Designing a minibinder against a Eubacteriales PH domain-containing protein

An aspartate sits on a loop of the target, bringing a negative charge to a site otherwise made largely of small polar and hydrophobic side chains. The target is a PH domain-containing protein from Eubacteriales, and the binder is a helical miniprotein of 64 residues. All structures and binding changes here are computed, and none is measured at the bench.

Target sequence: MSDLDETIRVNNQRIIEEWIAALHSLISQVKQWVSSYPQKDSFSAVDLMVNKSEEPVGEYQAPMLILTTDQTPIEIIPVGRFAIGSIGRVDITNHKRSFTLLYSRSKGWLFFDQRKPLTEELFKQMLDALYVTGDPMPKLH

Starting binder: MTEVEKFLAKGYKEFKALGGKTPVEFYLFIMVLVKKSKFKNLSKKEKIEIYADAYIFYVRVESQ

That aspartate is the target's Asp70. The binder starts with its second helix (Val24, Tyr27, Leu28, Met31) mostly against the loop running from Asp70 to Pro73. Its third helix (Lys44 to Ile56) reaches from Asp70 across the neighbouring strands. Each round edits the incumbent, the best design so far, and is compared with it.

Round 1. Valine in place of the binder's Tyr51 likely makes it a far looser binder. The tyrosine, on the third helix, packs against the target's Asp70, and with valine no reliable complex emerges. A short, branched side chain may fail to cover that spot or to support the helix. Tyr51 stays.

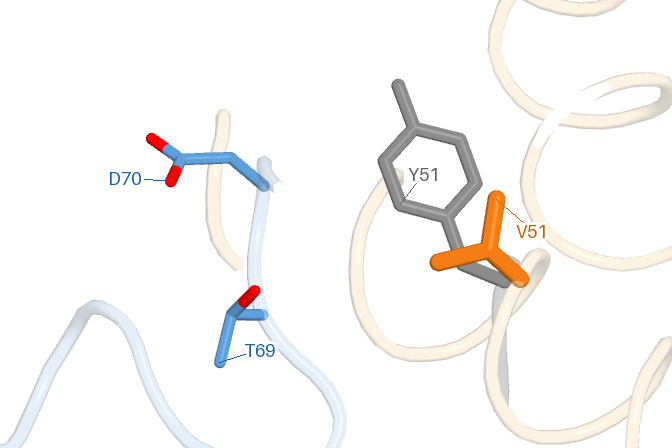
Valine in place of Tyr51 near the target's Thr69 and Asp70, with the old side chain gray, the new one orange and target residues blue. Each close-up shows one of several predicted models, with close polar atoms joined by dashes; some don't hold up in repeat predictions, and the text doesn't count them.

Round 2. The sequence with phenylalanine in place of the binder's Leu18 is predicted to bind more tightly. Neither residue keeps a steady hold on the target from this first-helix position, so the contacts do not explain the gain. Phe18 joins the incumbent.

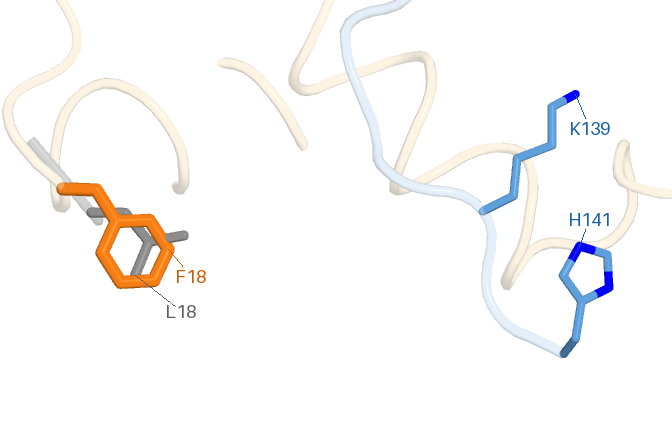
Phenylalanine in place of Leu18, with the target's Lys139 and His141.

Round 3. For serine in place of the binder's Ala52, the takeaway is that predicted binding improves. Alanine on the third helix packs against the target's Thr68, and serine keeps that contact while adding a hydrogen bond to it. A hydroxyl plausibly suits this spot because it offers a polar partner with little extra bulk. Ser52 is carried forward.

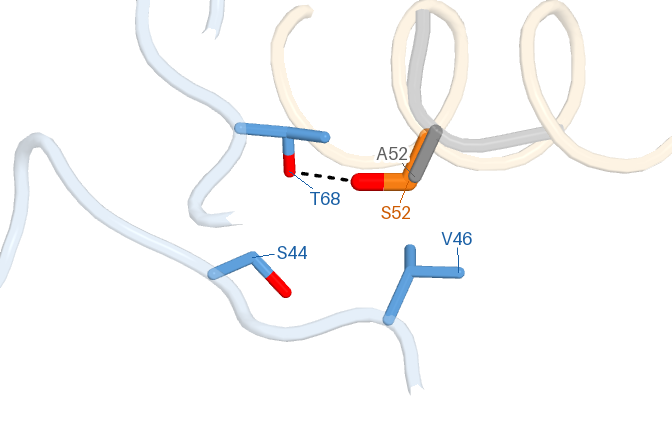
Serine in place of Ala52, with the target's Ser44, Val46 and Thr68.

Round 4. The modelled complex suggests that histidine in place of the binder's Tyr27, with alanine in place of Val32, leaves binding about the same. Histidine reproduces the tyrosine's packing on the target's Thr68 and Pro73 and its hydrogen bonds to the backbone of Thr69 and Gln71, so another polar ring seems able to serve. Ala32, also on the second helix, only grazes the target's Met137. Neither edit is kept.

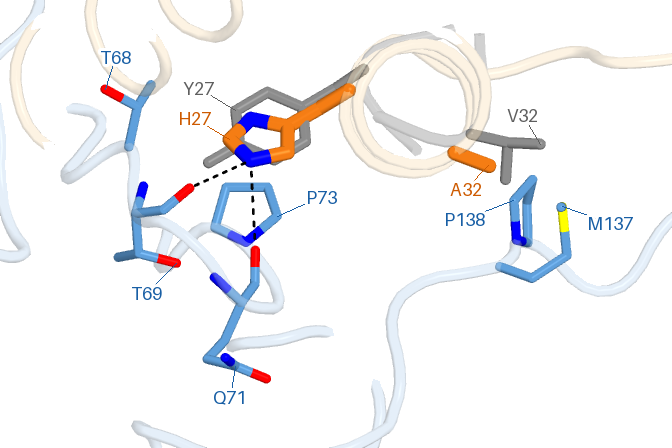
Histidine in place of Tyr27 and alanine in place of Val32, with the target's Thr68, Thr69, Gln71, Pro73 and Met137.

Round 5. Alanine in place of the binder's Phe18, threonine in place of Leu28, tyrosine in place of Lys44 and phenylalanine in place of Ile48 together likely make a far looser binder. No dependable docking is found. In the incumbent, Lys44 hydrogen-bonds to the target's Ser42 and lies against Asp70, while Ile48 nestles among Ser42, Thr68, Thr69 and Asp70. Large rings may crowd this patch, but no edit can be blamed individually. All are dropped.

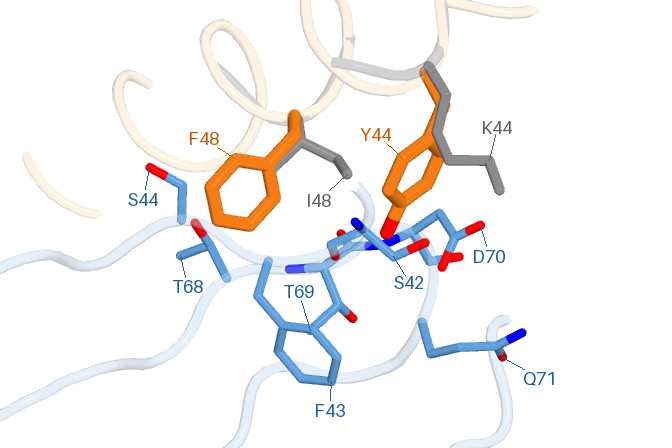
Phenylalanine in place of Ile48 and tyrosine in place of Lys44, laid onto the earlier pose by the target's Ser42, Thr68, Thr69 and Asp70.

Round 6. With asparagine in place of the binder's Glu49, the sequence is expected to bind about as tightly as before. The glutamate's hydrogen bond from the third helix to the target's Ser44 gives way to a faint touch, and the binder's Val59 picks up the target's Leu48. That bond appears dispensable, though the incumbent keeps Glu49.

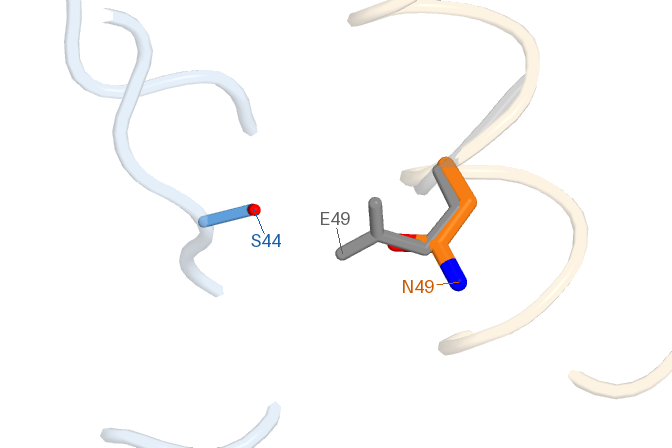
Asparagine in place of Glu49, with the target's Ser44.

Round 7. The verdict on valine in place of the binder's Ile56 is that computed binding holds steady. Both side chains pack from the third helix onto the target's Val46, so this hydrophobic contact seems to tolerate one carbon fewer. Ile56 remains.

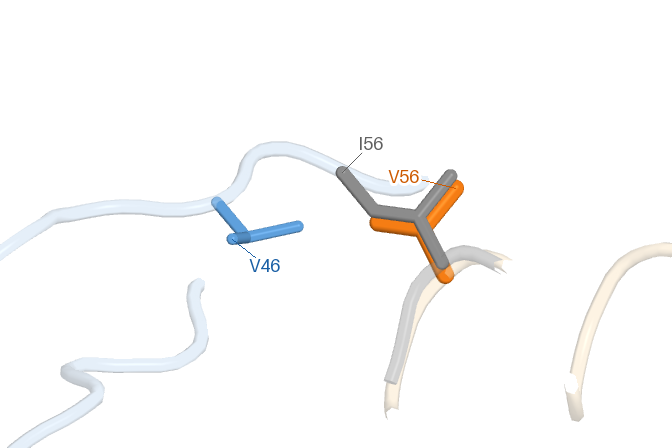
Valine in place of Ile56, with the target's Val46.

Round 8. Modelling suggests that arginine in place of the binder's Tyr51 loosens binding. Tyrosine now only brushes the target's Thr69 and Asp70. Arginine hydrogen-bonds to the backbone of Thr69 but forms no salt bridge with Asp70, and the binder's Met31 loses that aspartate. Taken with round 1, this suggests the ring matters more than its light contacts imply, perhaps by bracing neighbouring side chains. The edit is discarded.

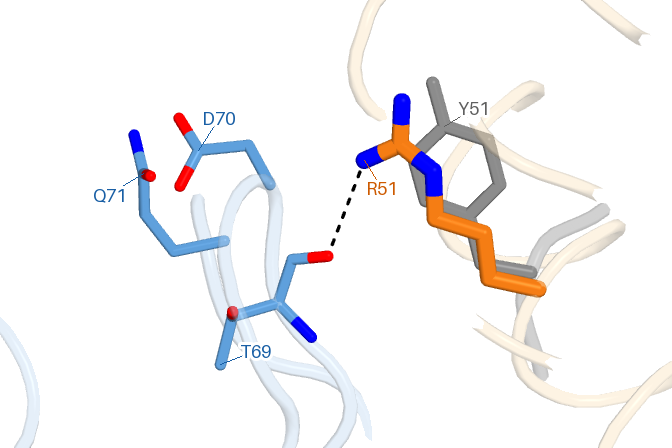
Arginine in place of Tyr51, with the target's Thr69, Asp70 and Gln71.

Round 9. Valine in place of the binder's Phe18, valine in place of Tyr27, leucine in place of Phe29 and methionine in place of Tyr55 likely yield a looser binder. Val27 still meets the target's Pro73 but gives up Thr68 and the backbone hydrogen bonds. Met55 packs on the target's Val46, Leu48 and Ile66, yet lacks the tyrosine's hydrogen bond to Glu75. Leu29 gains the target's Leu140, and Val18 stays out of steady contact. Losing the polar anchors is a plausible cause, though nothing isolates it. The incumbent stands.

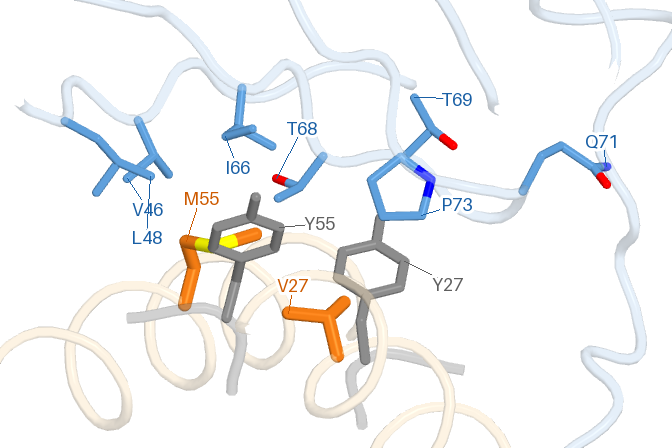
Methionine in place of Tyr55 and valine in place of Tyr27, with the target's Val46, Leu48, Ile66, Thr68 and Pro73.

Round 10. The sequence carrying serine in place of the binder's Met31, asparagine in place of Glu49, glycine in place of Ser52 and valine in place of Ile56 is predicted to bind more loosely. Methionine lies against the target's Asp70 and Gln71, whereas the shorter serine contacts Met137 instead. Gly52 gives up the hydrogen bond to the target's Thr68, Asn49 bonds to its Ser44, and Val56 shifts to its Leu48. The edits at 49 and 56 are each neutral alone, which casts suspicion on 31, 52 or the combination. None is adopted.

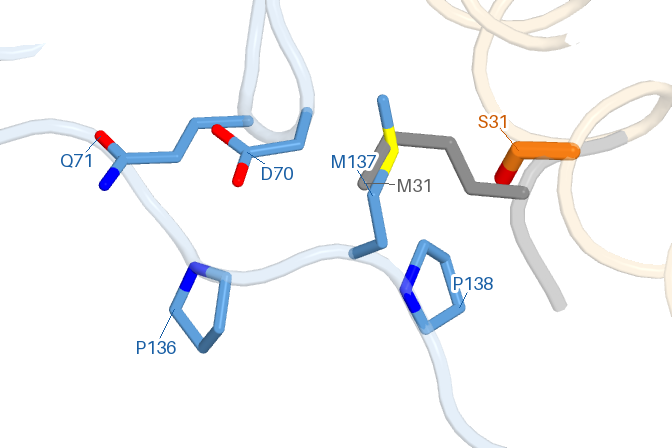
Serine in place of Met31, with the target's Asp70, Gln71 and Met137.

Round 11. For alanine in place of the binder's Val24, with glutamine in place of Glu25, the upshot is that modelled binding improves. On the second helix, valine's packing on the target's Pro73 and His95 becomes a light touch on Pro73 and Glu75, and Gln25 just reaches His95. The binder's Tyr27 gains packing on Thr72 and its Tyr55 on Glu75, although hydrogen bonds to the target's Gln71 and Ser44 disappear. Less bulk may let the helices settle, or removing a negative charge may suit this acidic target. The edits go forward together.

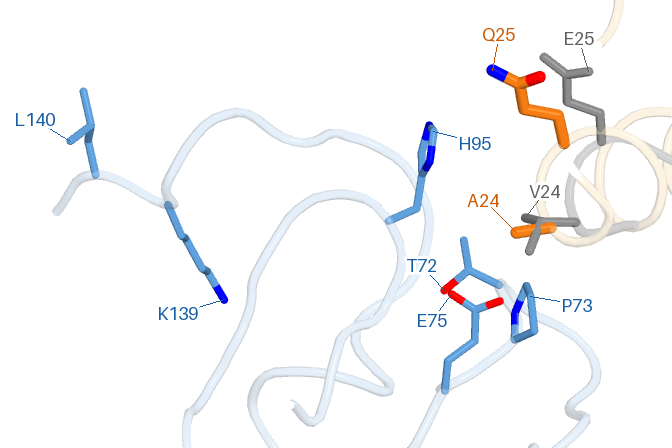
Alanine in place of Val24 and glutamine in place of Glu25, with the target's Thr72, Pro73, Glu75 and His95.

Round 12. The predicted complex suggests that threonine in place of the binder's Ser52 loosens binding. Threonine preserves both the packing and the hydrogen bond with the target's Thr68, but the binder's Tyr55 comes off the target's Leu48. The extra methyl group may prop the helix away from the strands. Ser52 stays.

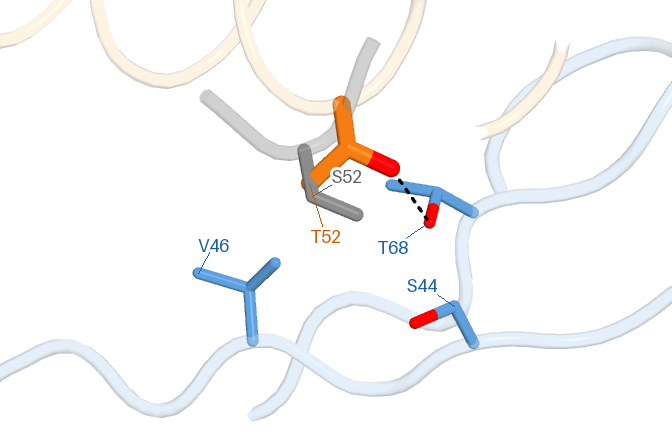
Threonine in place of Ser52, with the target's Ser44, Val46 and Thr68.

Round 13. Glutamate in place of the binder's Lys36, with lysine in place of Ser52, likely makes a far looser binder. Position 36, on the second helix, has no steady target contact either way. Lys52 packs on the target's Val46 and Thr68 without serine's hydrogen bond. A long, charged side chain in this confined spot is the likelier culprit, though the charge reversal at 36 may contribute. Both edits are dropped.

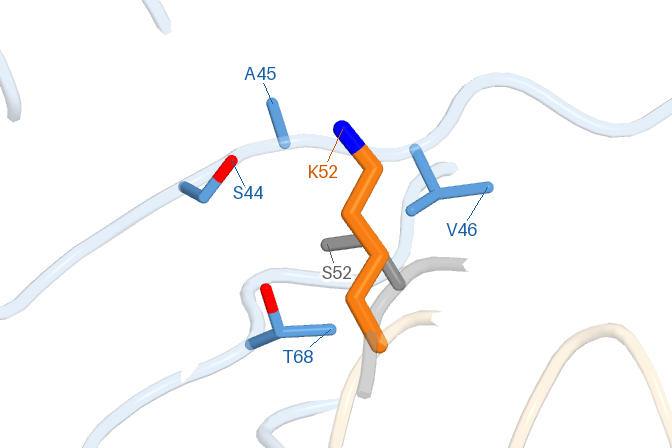
Lysine in place of Ser52, with the target's Ser44, Val46 and Thr68.

Round 14. The sequence with phenylalanine in place of the binder's Tyr27, isoleucine in place of Lys44, leucine in place of Ile48 and glutamine in place of Tyr51 is computed to bind far more loosely. The binder docks differently. Phe27 leaves the loop for the target's hydrophobic Val46, Leu48 and Ile66, and the other edited residues lose steady contact. Tyrosine's hydroxyl and lysine's amine may help fix the orientation, but the edits cannot be separated. The incumbent is unchanged.

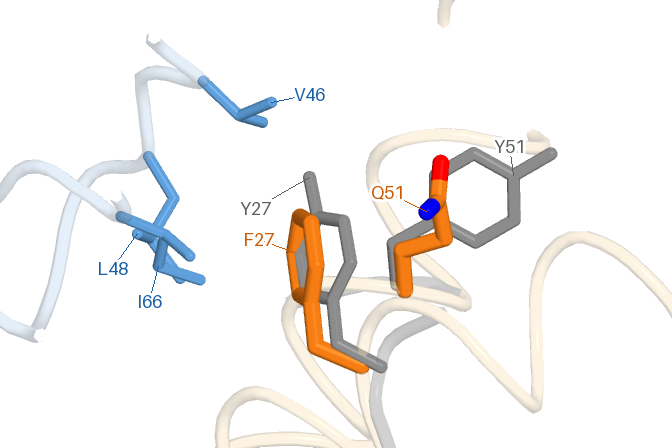
Phenylalanine in place of Tyr27 and glutamine in place of Tyr51, with the old binder laid onto the new pose by the target's Val46, Leu48 and Ile66.

Round 15. The takeaway for tyrosine in place of the binder's Ile56 is that predicted binding deteriorates sharply. The pose changes, with tyrosine resting on the target's Val50 instead of Val46. Since valine is tolerated at this position, the ring is probably too large for the original fit. Ile56 is retained.

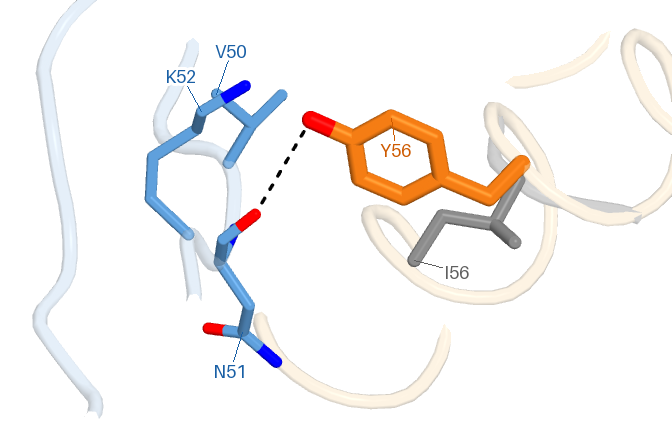
Tyrosine in place of Ile56, with the old binder laid onto the new pose by the target's Val50, Asn51 and Lys52.

Round 16. Modelling suggests that glutamine in place of the binder's Met31, glutamate in place of Val32, asparagine in place of Glu49 and glycine in place of Ser52 together tighten binding. Where methionine packs on the target's Gln71, glutamine hydrogen-bonds to the backbone of Asp70 and Gln71. The rest make only glancing contacts with the target: Glu32 with Pro136 and Met137, Asn49 with Ser44, and Gly52 with Val46 and Thr68. Asn49 and Gly52 also appear in round 10, so glutamine's reach and amide are an attractive explanation, though other differences prevent firm credit. The whole set enters the incumbent.

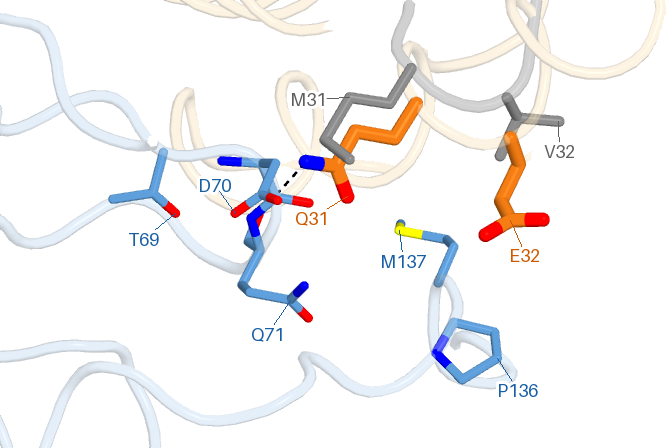
Glutamine in place of Met31 and glutamate in place of Val32, with the target's Asp70, Gln71, Pro136 and Met137.

Round 17. Tryptophan in place of the binder's Gly19 likely gives a looser binder. This loop glycine has no steady target contact, while tryptophan packs along the target's tail from Pro138 to His141. The added contact does not explain the loss, but the binder's loop may need glycine's backbone freedom. Gly19 stays.

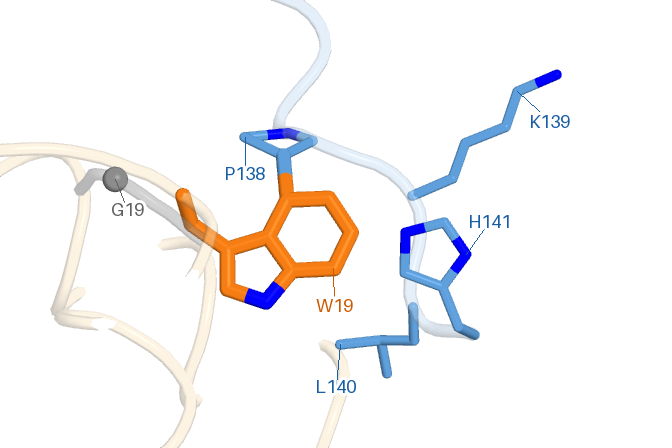
Tryptophan in place of Gly19, with the old binder laid onto the new pose by the target's Pro138, Lys139, Leu140 and His141.

The best design overall comes from round 16. It differs from the start by carrying Phe18, Ala24, Gln25, Gln31, Glu32, Asn49 and Gly52, and it is predicted to bind far better, through a confidently modelled interface.

Final binder: MTEVEKFLAKGYKEFKAFGGKTPAQFYLFIQELVKKSKFKNLSKKEKINIYGDAYIFYVRVESQ

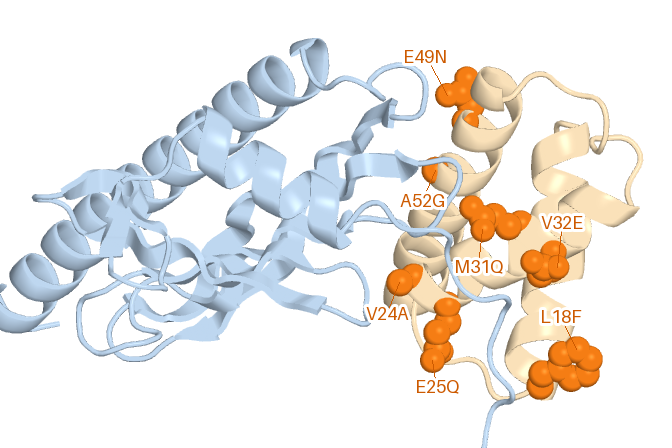
The whole final complex, with the target pale blue, the binder pale orange and the side chains that differ from the start as orange spheres.

The predictions favor a binder that grips the target's loop around Asp70 with polar groups. That means a hydrogen-bonding ring at binder position 27, tyrosine or apparently histidine, and a long polar side chain such as glutamine at 31, both reaching the target's backbone. The binder's Lys44 and Ile48 cover Ser42 and Asp70 and look worth keeping, although they are only ever changed in groups. Tyrosine is preferred at 51 over valine or arginine.

Over the strands, the predictions favor a very small residue, serine or glycine, at binder position 52 facing the target's Thr68, and isoleucine or valine at 56 against Val46. The binder's Tyr55 suits its mixed surroundings, packing on the target's Leu48 and Ile66 while bonding to Glu75. Toward the edge, phenylalanine is favored at binder position 18, which ends up against the target's Leu140, as is the pairing of Ala24 with Gln25. The changes to avoid are added bulk at 52 or 56, tryptophan in place of the loop glycine at 19, and combinations that trade the polar anchors for purely hydrophobic side chains.